# Antibody mutations against a lineage-specific thermal regulator

Target, the lineage-specific thermal regulator protein from Planctomycetota: MSGFDADLWRGSLEMMVLSALADGPKYGYLIQARLKESSGEKLSLQAGTLYPILHRLEASKLVKARWDEGTGRRRKWYELTAAGRKQLTHQVREWHSFVECIRGVLGSAFEPGMNPA

Starting antibody Fv, numbered sequentially along VH and VL: VH: EVQLLESGGGLVQPGGSLRLSCAASGFTFSKYDMSWVRQAPGKGLEWVSAIRDDGSKTYYADSVKGRFTISRDNSKNTLYLQMNSLRDEDTAVYYCAKVEYIDDAMYFDDWGQGTLVTVSS VL: DIQMTQSPSSLSASVGDRVTITCQASQDIENDLNWYQQRPGKAPKLLIFEAEILHTGVPSRFSGSGSGTDFTFTISSLQPEDIATYYCQQTEKYPITFGQGTKLEIK

All structures and binding effects here are computed predictions, not measurements.

## Variant 1

Q: VH Asp103 contacts target Tyr51, His55 and Tyr78, while VH Asp33 and Ala105 graze target Arg74 and Arg73, respectively. Does VH D33E+D103Y+A105G gain or lose predicted affinity compared with the starting design?

A: It gains, becoming the template for further mutations. VH Tyr103 rests against target Ala47 and Tyr51, and VH Asp104 gains a salt bridge to target Arg75. The aromatic ring may suit this helical surface, though the three mutations share the credit.

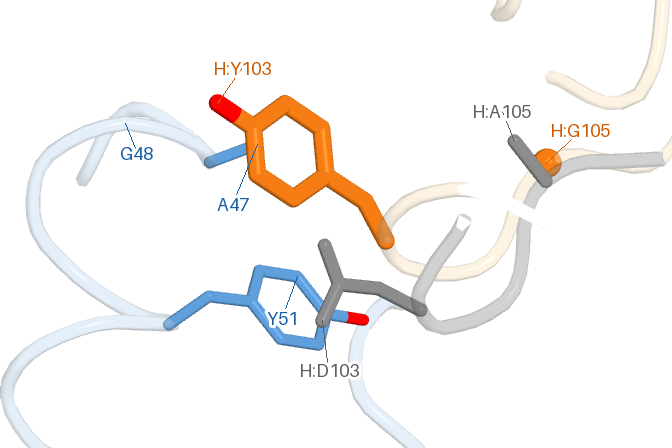
VH D103Y+A105G near target Ala47, Gly48 and Tyr51, with old side chains gray, new ones orange and target residues blue. The close-ups each come from a single predicted structure, whose polar contacts are dashed; a bond that most other predictions lack is treated as absent in the text.

## Variant 2

Q: VH Arg52 pairs with target Glu69, VH Asp104 pairs with target Arg75, and VL Asn31 touches target Tyr29. True or false: VH R52D+D104I with VL N31W costs predicted binding.

A: True, heavily, so the template stays. No reliable pose emerges, leaving the cause uncertain, although both salt bridges lose their binder charge.

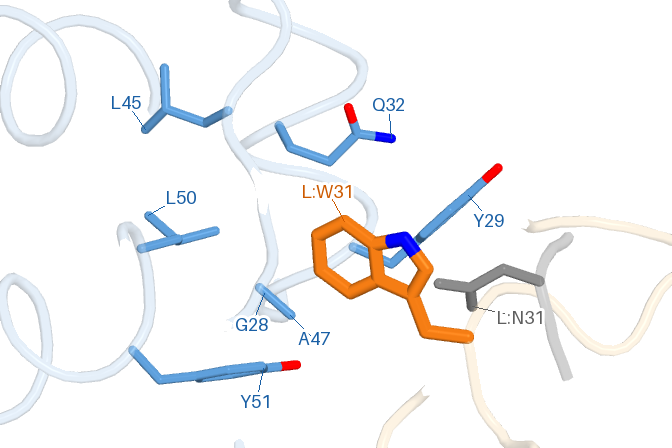
VL N31W near target Tyr29, Gln32 and Ala47.

## Variant 3

Q: VH Tyr101 leans on target Arg74, VH Asp104 binds target Tyr51, Arg73 and Arg75, and VL Glu52 brushes target Gln46. Characterise the predicted effect of VH Y101N+D104R with VL E52W.

A: Strongly unfavourable; the template stands. The pose shifts and VH Lys57 and Tyr59 release target Glu69. VH Asn101 finds backbone hydrogen bonds, but VH Arg104 only grazes target Ala47, probably repelled by the target's arginines.

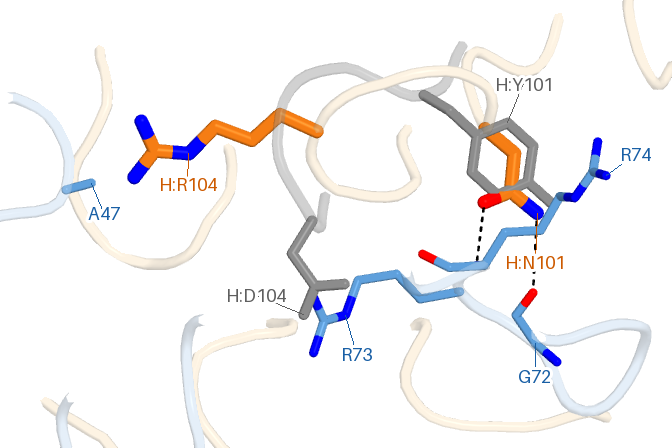
VH D104R+Y101N near target Ala47, Gly72, Arg73 and Arg74.

## Variant 4

Q: VH Arg52 pairs with target Glu69 but crowds target Arg74, and VL Glu92 pairs with target Arg75. Is VH R52G with VL E92Y predicted to outperform the template?

A: Yes, and it becomes the template. Both salt bridges disappear, as does VL Glu30's to target Arg75, while VL Tyr92 hydrogen-bonds to that arginine through its backbone. Relieving repulsion beside target Arg74 may outweigh the losses, but neither mutation is tested alone.

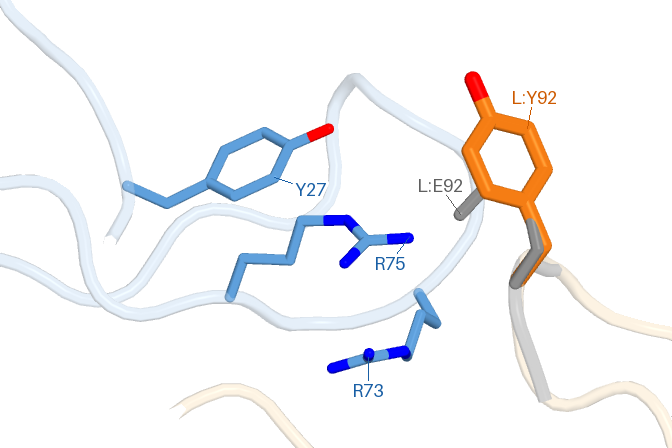
VL E92Y near target Tyr27, Arg73 and Arg75.

## Variant 5

Q: VH Ile102 has no lasting contact with the target. Does VH I102E make the modelled binder less sticky?

A: No, it is predicted to be stickier and is carried forward. VH Glu102 makes no lasting contact either, so contacts do not explain the gain. Longer-range attraction to the target's arginines is one possibility.

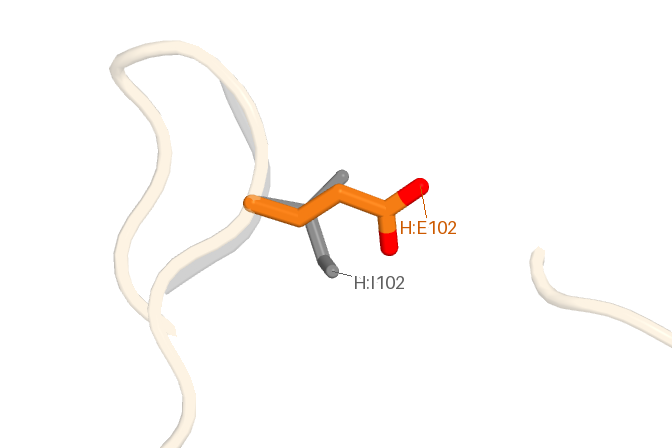
VH I102E, with no target residue close enough to draw.

## Variant 6

Q: VH Glu33 now pairs with target Arg74, VL Asn31 touches target Tyr29, and VL Thr91 hydrogen-bonds to target Arg73 through its backbone. Is VH E33G with VL N31F+T91Y likely to make the binder stickier?

A: No, it is predicted to be much less sticky and is dropped. Both new rings find contacts, but the salt bridge goes, the pose shifts, and VH Tyr103 leaves target Ala47 and Gly48. The added bulk may displace useful packing.

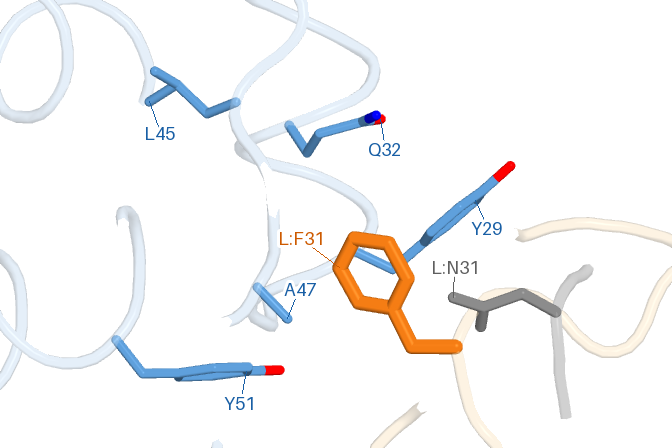
VL N31F near target Tyr29, Gln32 and Ala47.

## Variant 7

Q: VH Tyr101 lies against target Trp67 and Arg74, and VL Tyr94 against target Arg73. Explain whether VH Y101S with VL Y94V gains or loses predicted affinity.

A: It loses a great deal, so the template remains. VH Ser101 still reaches target Trp67, and VL Val94 keeps a backbone bond to target Gly72, but neither covers its arginine. Aromatic faces suit arginine's flat, charged end, so removing both rings plausibly explains the loss.

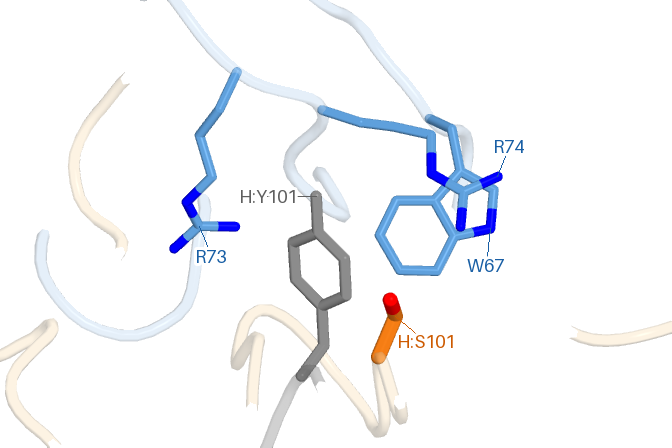
VH Y101S near target Trp67, Arg73 and Arg74.

## Variant 8

Q: VH Tyr103 covers target Ala47, Gly48 and Tyr51, VL Glu30 contacts target Tyr27 and Tyr29, and VL Tyr94 meets target Gly72 and Arg73. True or false: VH Y103I with VL E30D+Y94W costs predicted binding.

A: True, and the template stays. VL Trp94 preserves its position's contacts, while VL Asp30 keeps the hydrogen bond to target Tyr27 but loses packing there. VH Ile103 moves toward target Leu54, His55 and Tyr78, perhaps a poor exchange for Ala47 and Gly48.

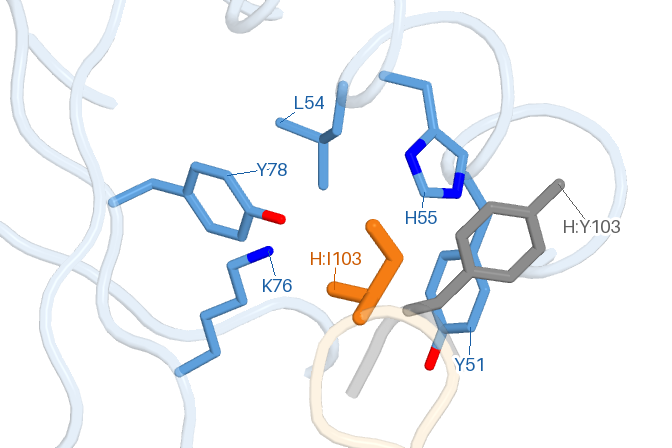
VH Y103I near target Tyr51, Leu54, His55 and Tyr78.

## Variant 9

Q: VH Asp104 contacts target Tyr27, Tyr51, Arg73 and Arg75, and VL Lys93 touches target Gly72. Characterise the predicted effect of VH D104E with VL K93E.

A: Very unfavourable; neither mutation is kept. VH Glu104 bonds to target Tyr51 but misses Arg75, and VL Glu93 only skims target Arg73. VH Glu33 also loses its salt bridge. Extra negative charge seems unhelpful when poorly placed.

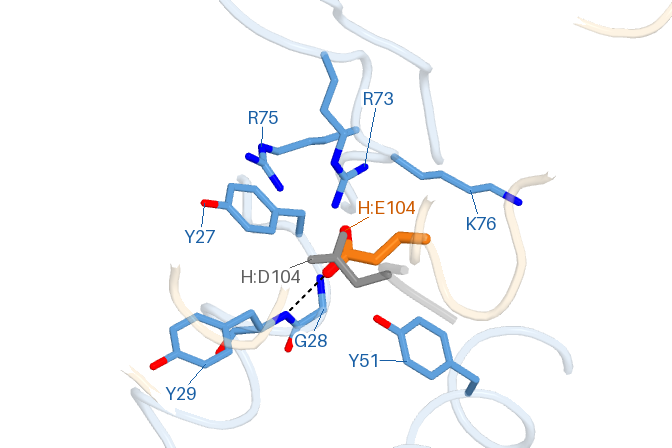
VH D104E near target Tyr27, Tyr51, Arg73 and Arg75.

## Variant 10

Q: In the template, VH Asp104 forms a salt bridge with target Arg75. Is VH D104E alone predicted to outperform the template?

A: No, it underperforms and is set aside. VH Glu104 adds hydrogen bonds to target Gly28 and Tyr51 but again misses Arg75, suggesting that aspartate's shorter reach fits better. The larger loss in variant 9 implies that VL K93E does additional harm there.

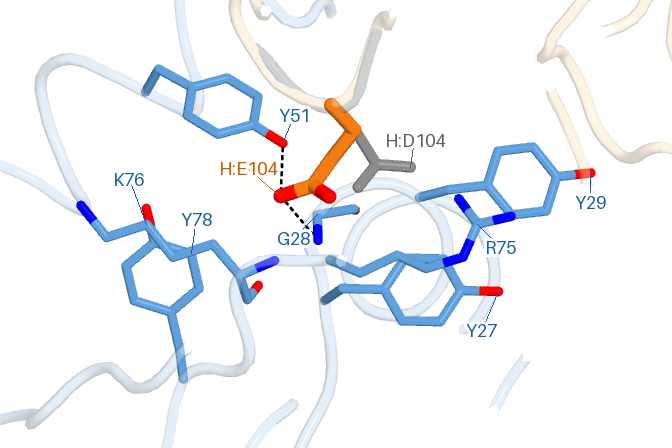
VH D104E near target Tyr27, Gly28, Tyr51 and Arg75.

## Variant 11

Q: VH Tyr59 hydrogen-bonds to target Glu69, VH Tyr103 covers target Ala47, Gly48 and Tyr51, and VL Tyr92 bonds to target Arg75 through its backbone. Does VH Y59S+Y103S with VL Y92N make the modelled binder less sticky?

A: Yes, far less, so the template holds. VH Ser59 loses contact, VH Ser103 retains only target Tyr51, and VL Asn92 merely brushes the target's arginines. The small polar side chains probably cannot replace the tyrosines' reach and surface.

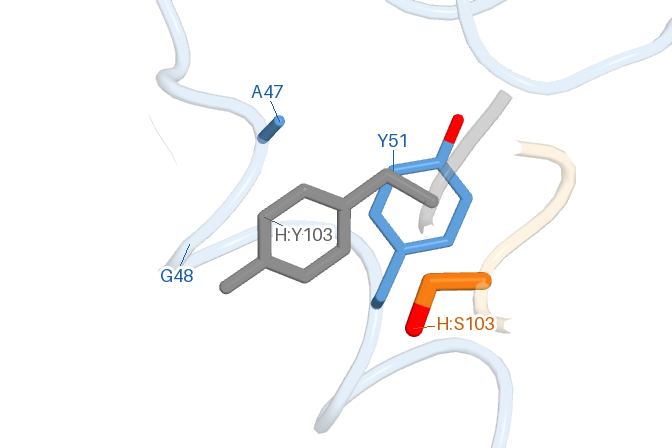
VH Y103S near target Ala47, Gly48 and Tyr51.

## Variant 12

Q: VH Glu33 and Tyr101 both lie against target Arg74, and VL Tyr94 against target Arg73. Is VH E33D+Y101T with VL Y94F likely to make the binder stickier?

A: No, predicted binding is much weaker, and the template stays. VL Phe94 preserves its position's contacts and VH Asp33 keeps the salt bridge, but VH Thr101 only grazes target Trp67. Lost packing around target Arg74 is a plausible cause.

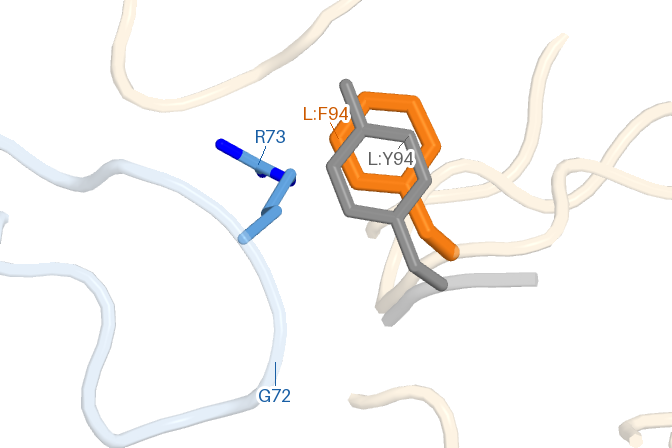
VL Y94F near target Gly72 and Arg73.

## Variant 13

Q: VH Glu33 pairs with target Arg74, VH Tyr103 covers target Ala47, Gly48 and Tyr51, and VH Asp104 pairs with target Arg75. Does VH E33D+Y103D+D104S gain or lose predicted affinity?

A: It loses sharply and is dropped. VH Asp33 keeps the salt bridge, VH Asp103 contacts target Tyr51 and His55, and VH Ser104 retains only a backbone bond to target Arg73. Giving up both the ring and the pairing with target Arg75 probably contributes.

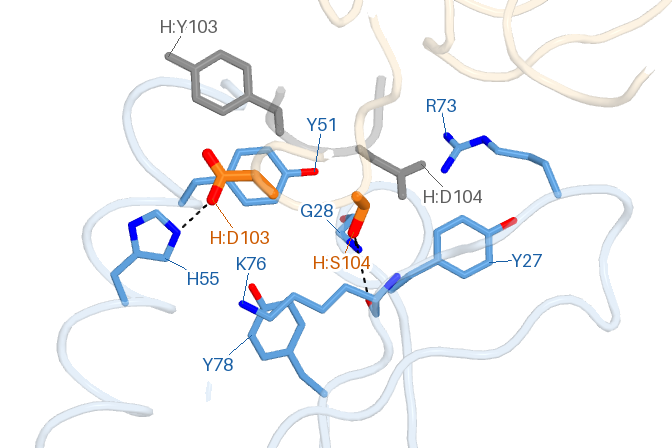
VH D104S+Y103D near target Tyr51, His55 and Arg73.

## Variant 14

Q: VH Tyr101 touches target Trp67 and Arg74, VH Asp104 pairs with target Arg75, and VL Asp32 with target Arg73 and Arg75. True or false: VH Y101L+D104G with VL D32A costs predicted binding.

A: True; the template remains. VH Leu101 keeps only target Trp67, VH Gly104 keeps only a backbone bond to target Arg73, and VL Ala32 loses contact. The missing salt bridges probably hurt, though contacts do not explain why the drop is milder than in variant 13.

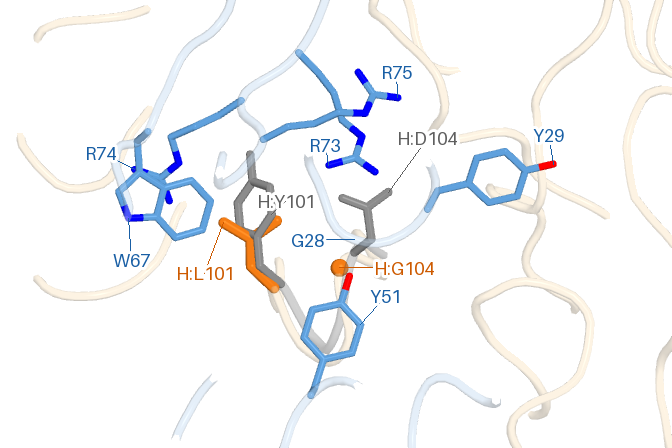
VH D104G+Y101L near target Trp67, Arg73, Arg74 and Arg75.

## Variant 15

Q: VH Tyr103 spans target Ala47, Gly48 and Tyr51. Characterise the predicted effect of VH Y103Q.

A: Unfavourable, so the tyrosine stays. VH Gln103 touches only target Tyr51, and VH Glu33 loses its salt bridge to target Arg74. This single mutation suggests that the broad ring both covers the helix and steadies neighbouring contacts.

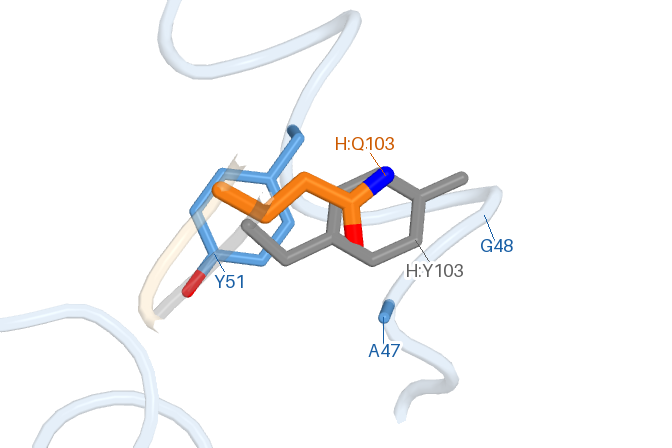
VH Y103Q near target Ala47, Gly48 and Tyr51.

## The final design

Variant 5 is the best overall, with a confidently modelled interface and far better predicted binding than the start. It carries VH D33E+R52G+I102E+D103Y+A105G and VL E92Y.

Final sequence: VH: EVQLLESGGGLVQPGGSLRLSCAASGFTFSKYEMSWVRQAPGKGLEWVSAIGDDGSKTYYADSVKGRFTISRDNSKNTLYLQMNSLRDEDTAVYYCAKVEYEYDGMYFDDWGQGTLVTVSS VL: DIQMTQSPSSLSASVGDRVTITCQASQDIENDLNWYQQRPGKAPKLLIFEAEILHTGVPSRFSGSGSGTDFTFTISSLQPEDIATYYCQQTYKYPITFGQGTKLEIK

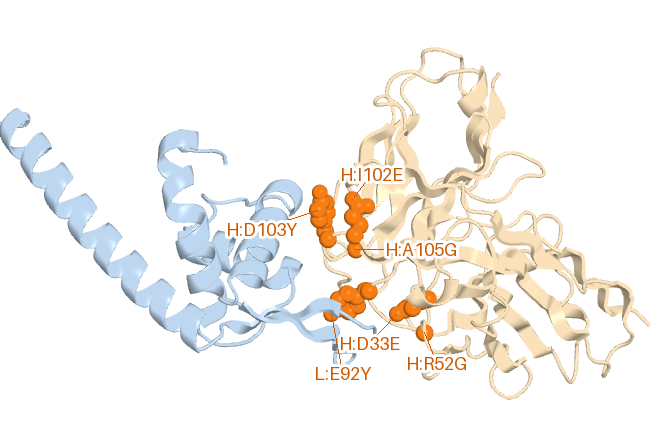
The whole final complex, with the target pale blue, the binder pale orange and side chains that differ from the start as orange spheres.

## What this target wants

The predictions favour surrounding the target's Arg73–Arg75 stretch with well-placed acids and aromatic rings. VH Glu33 pairs with Arg74, VH Asp104 with Arg75, and VL Asp32 with Arg73 and Arg75. VH Tyr101 covers target Trp67 and Arg74, while VL Tyr94 covers target Arg73.

They also favour tyrosine at VH 103, over target Ala47, Gly48 and Tyr51. At the edges, VH Lys57 and Tyr59 hold target Glu69, and VL Glu30 meets target Tyr27 and Tyr29.

Single mutations support VH Glu102, Tyr103 and Asp104; the other preferences rest on combined mutations or modelled contacts. The predictions discourage positive charge beside the target's arginines, replacing the interface tyrosines with smaller residues, and even lengthening VH Asp104 to glutamate.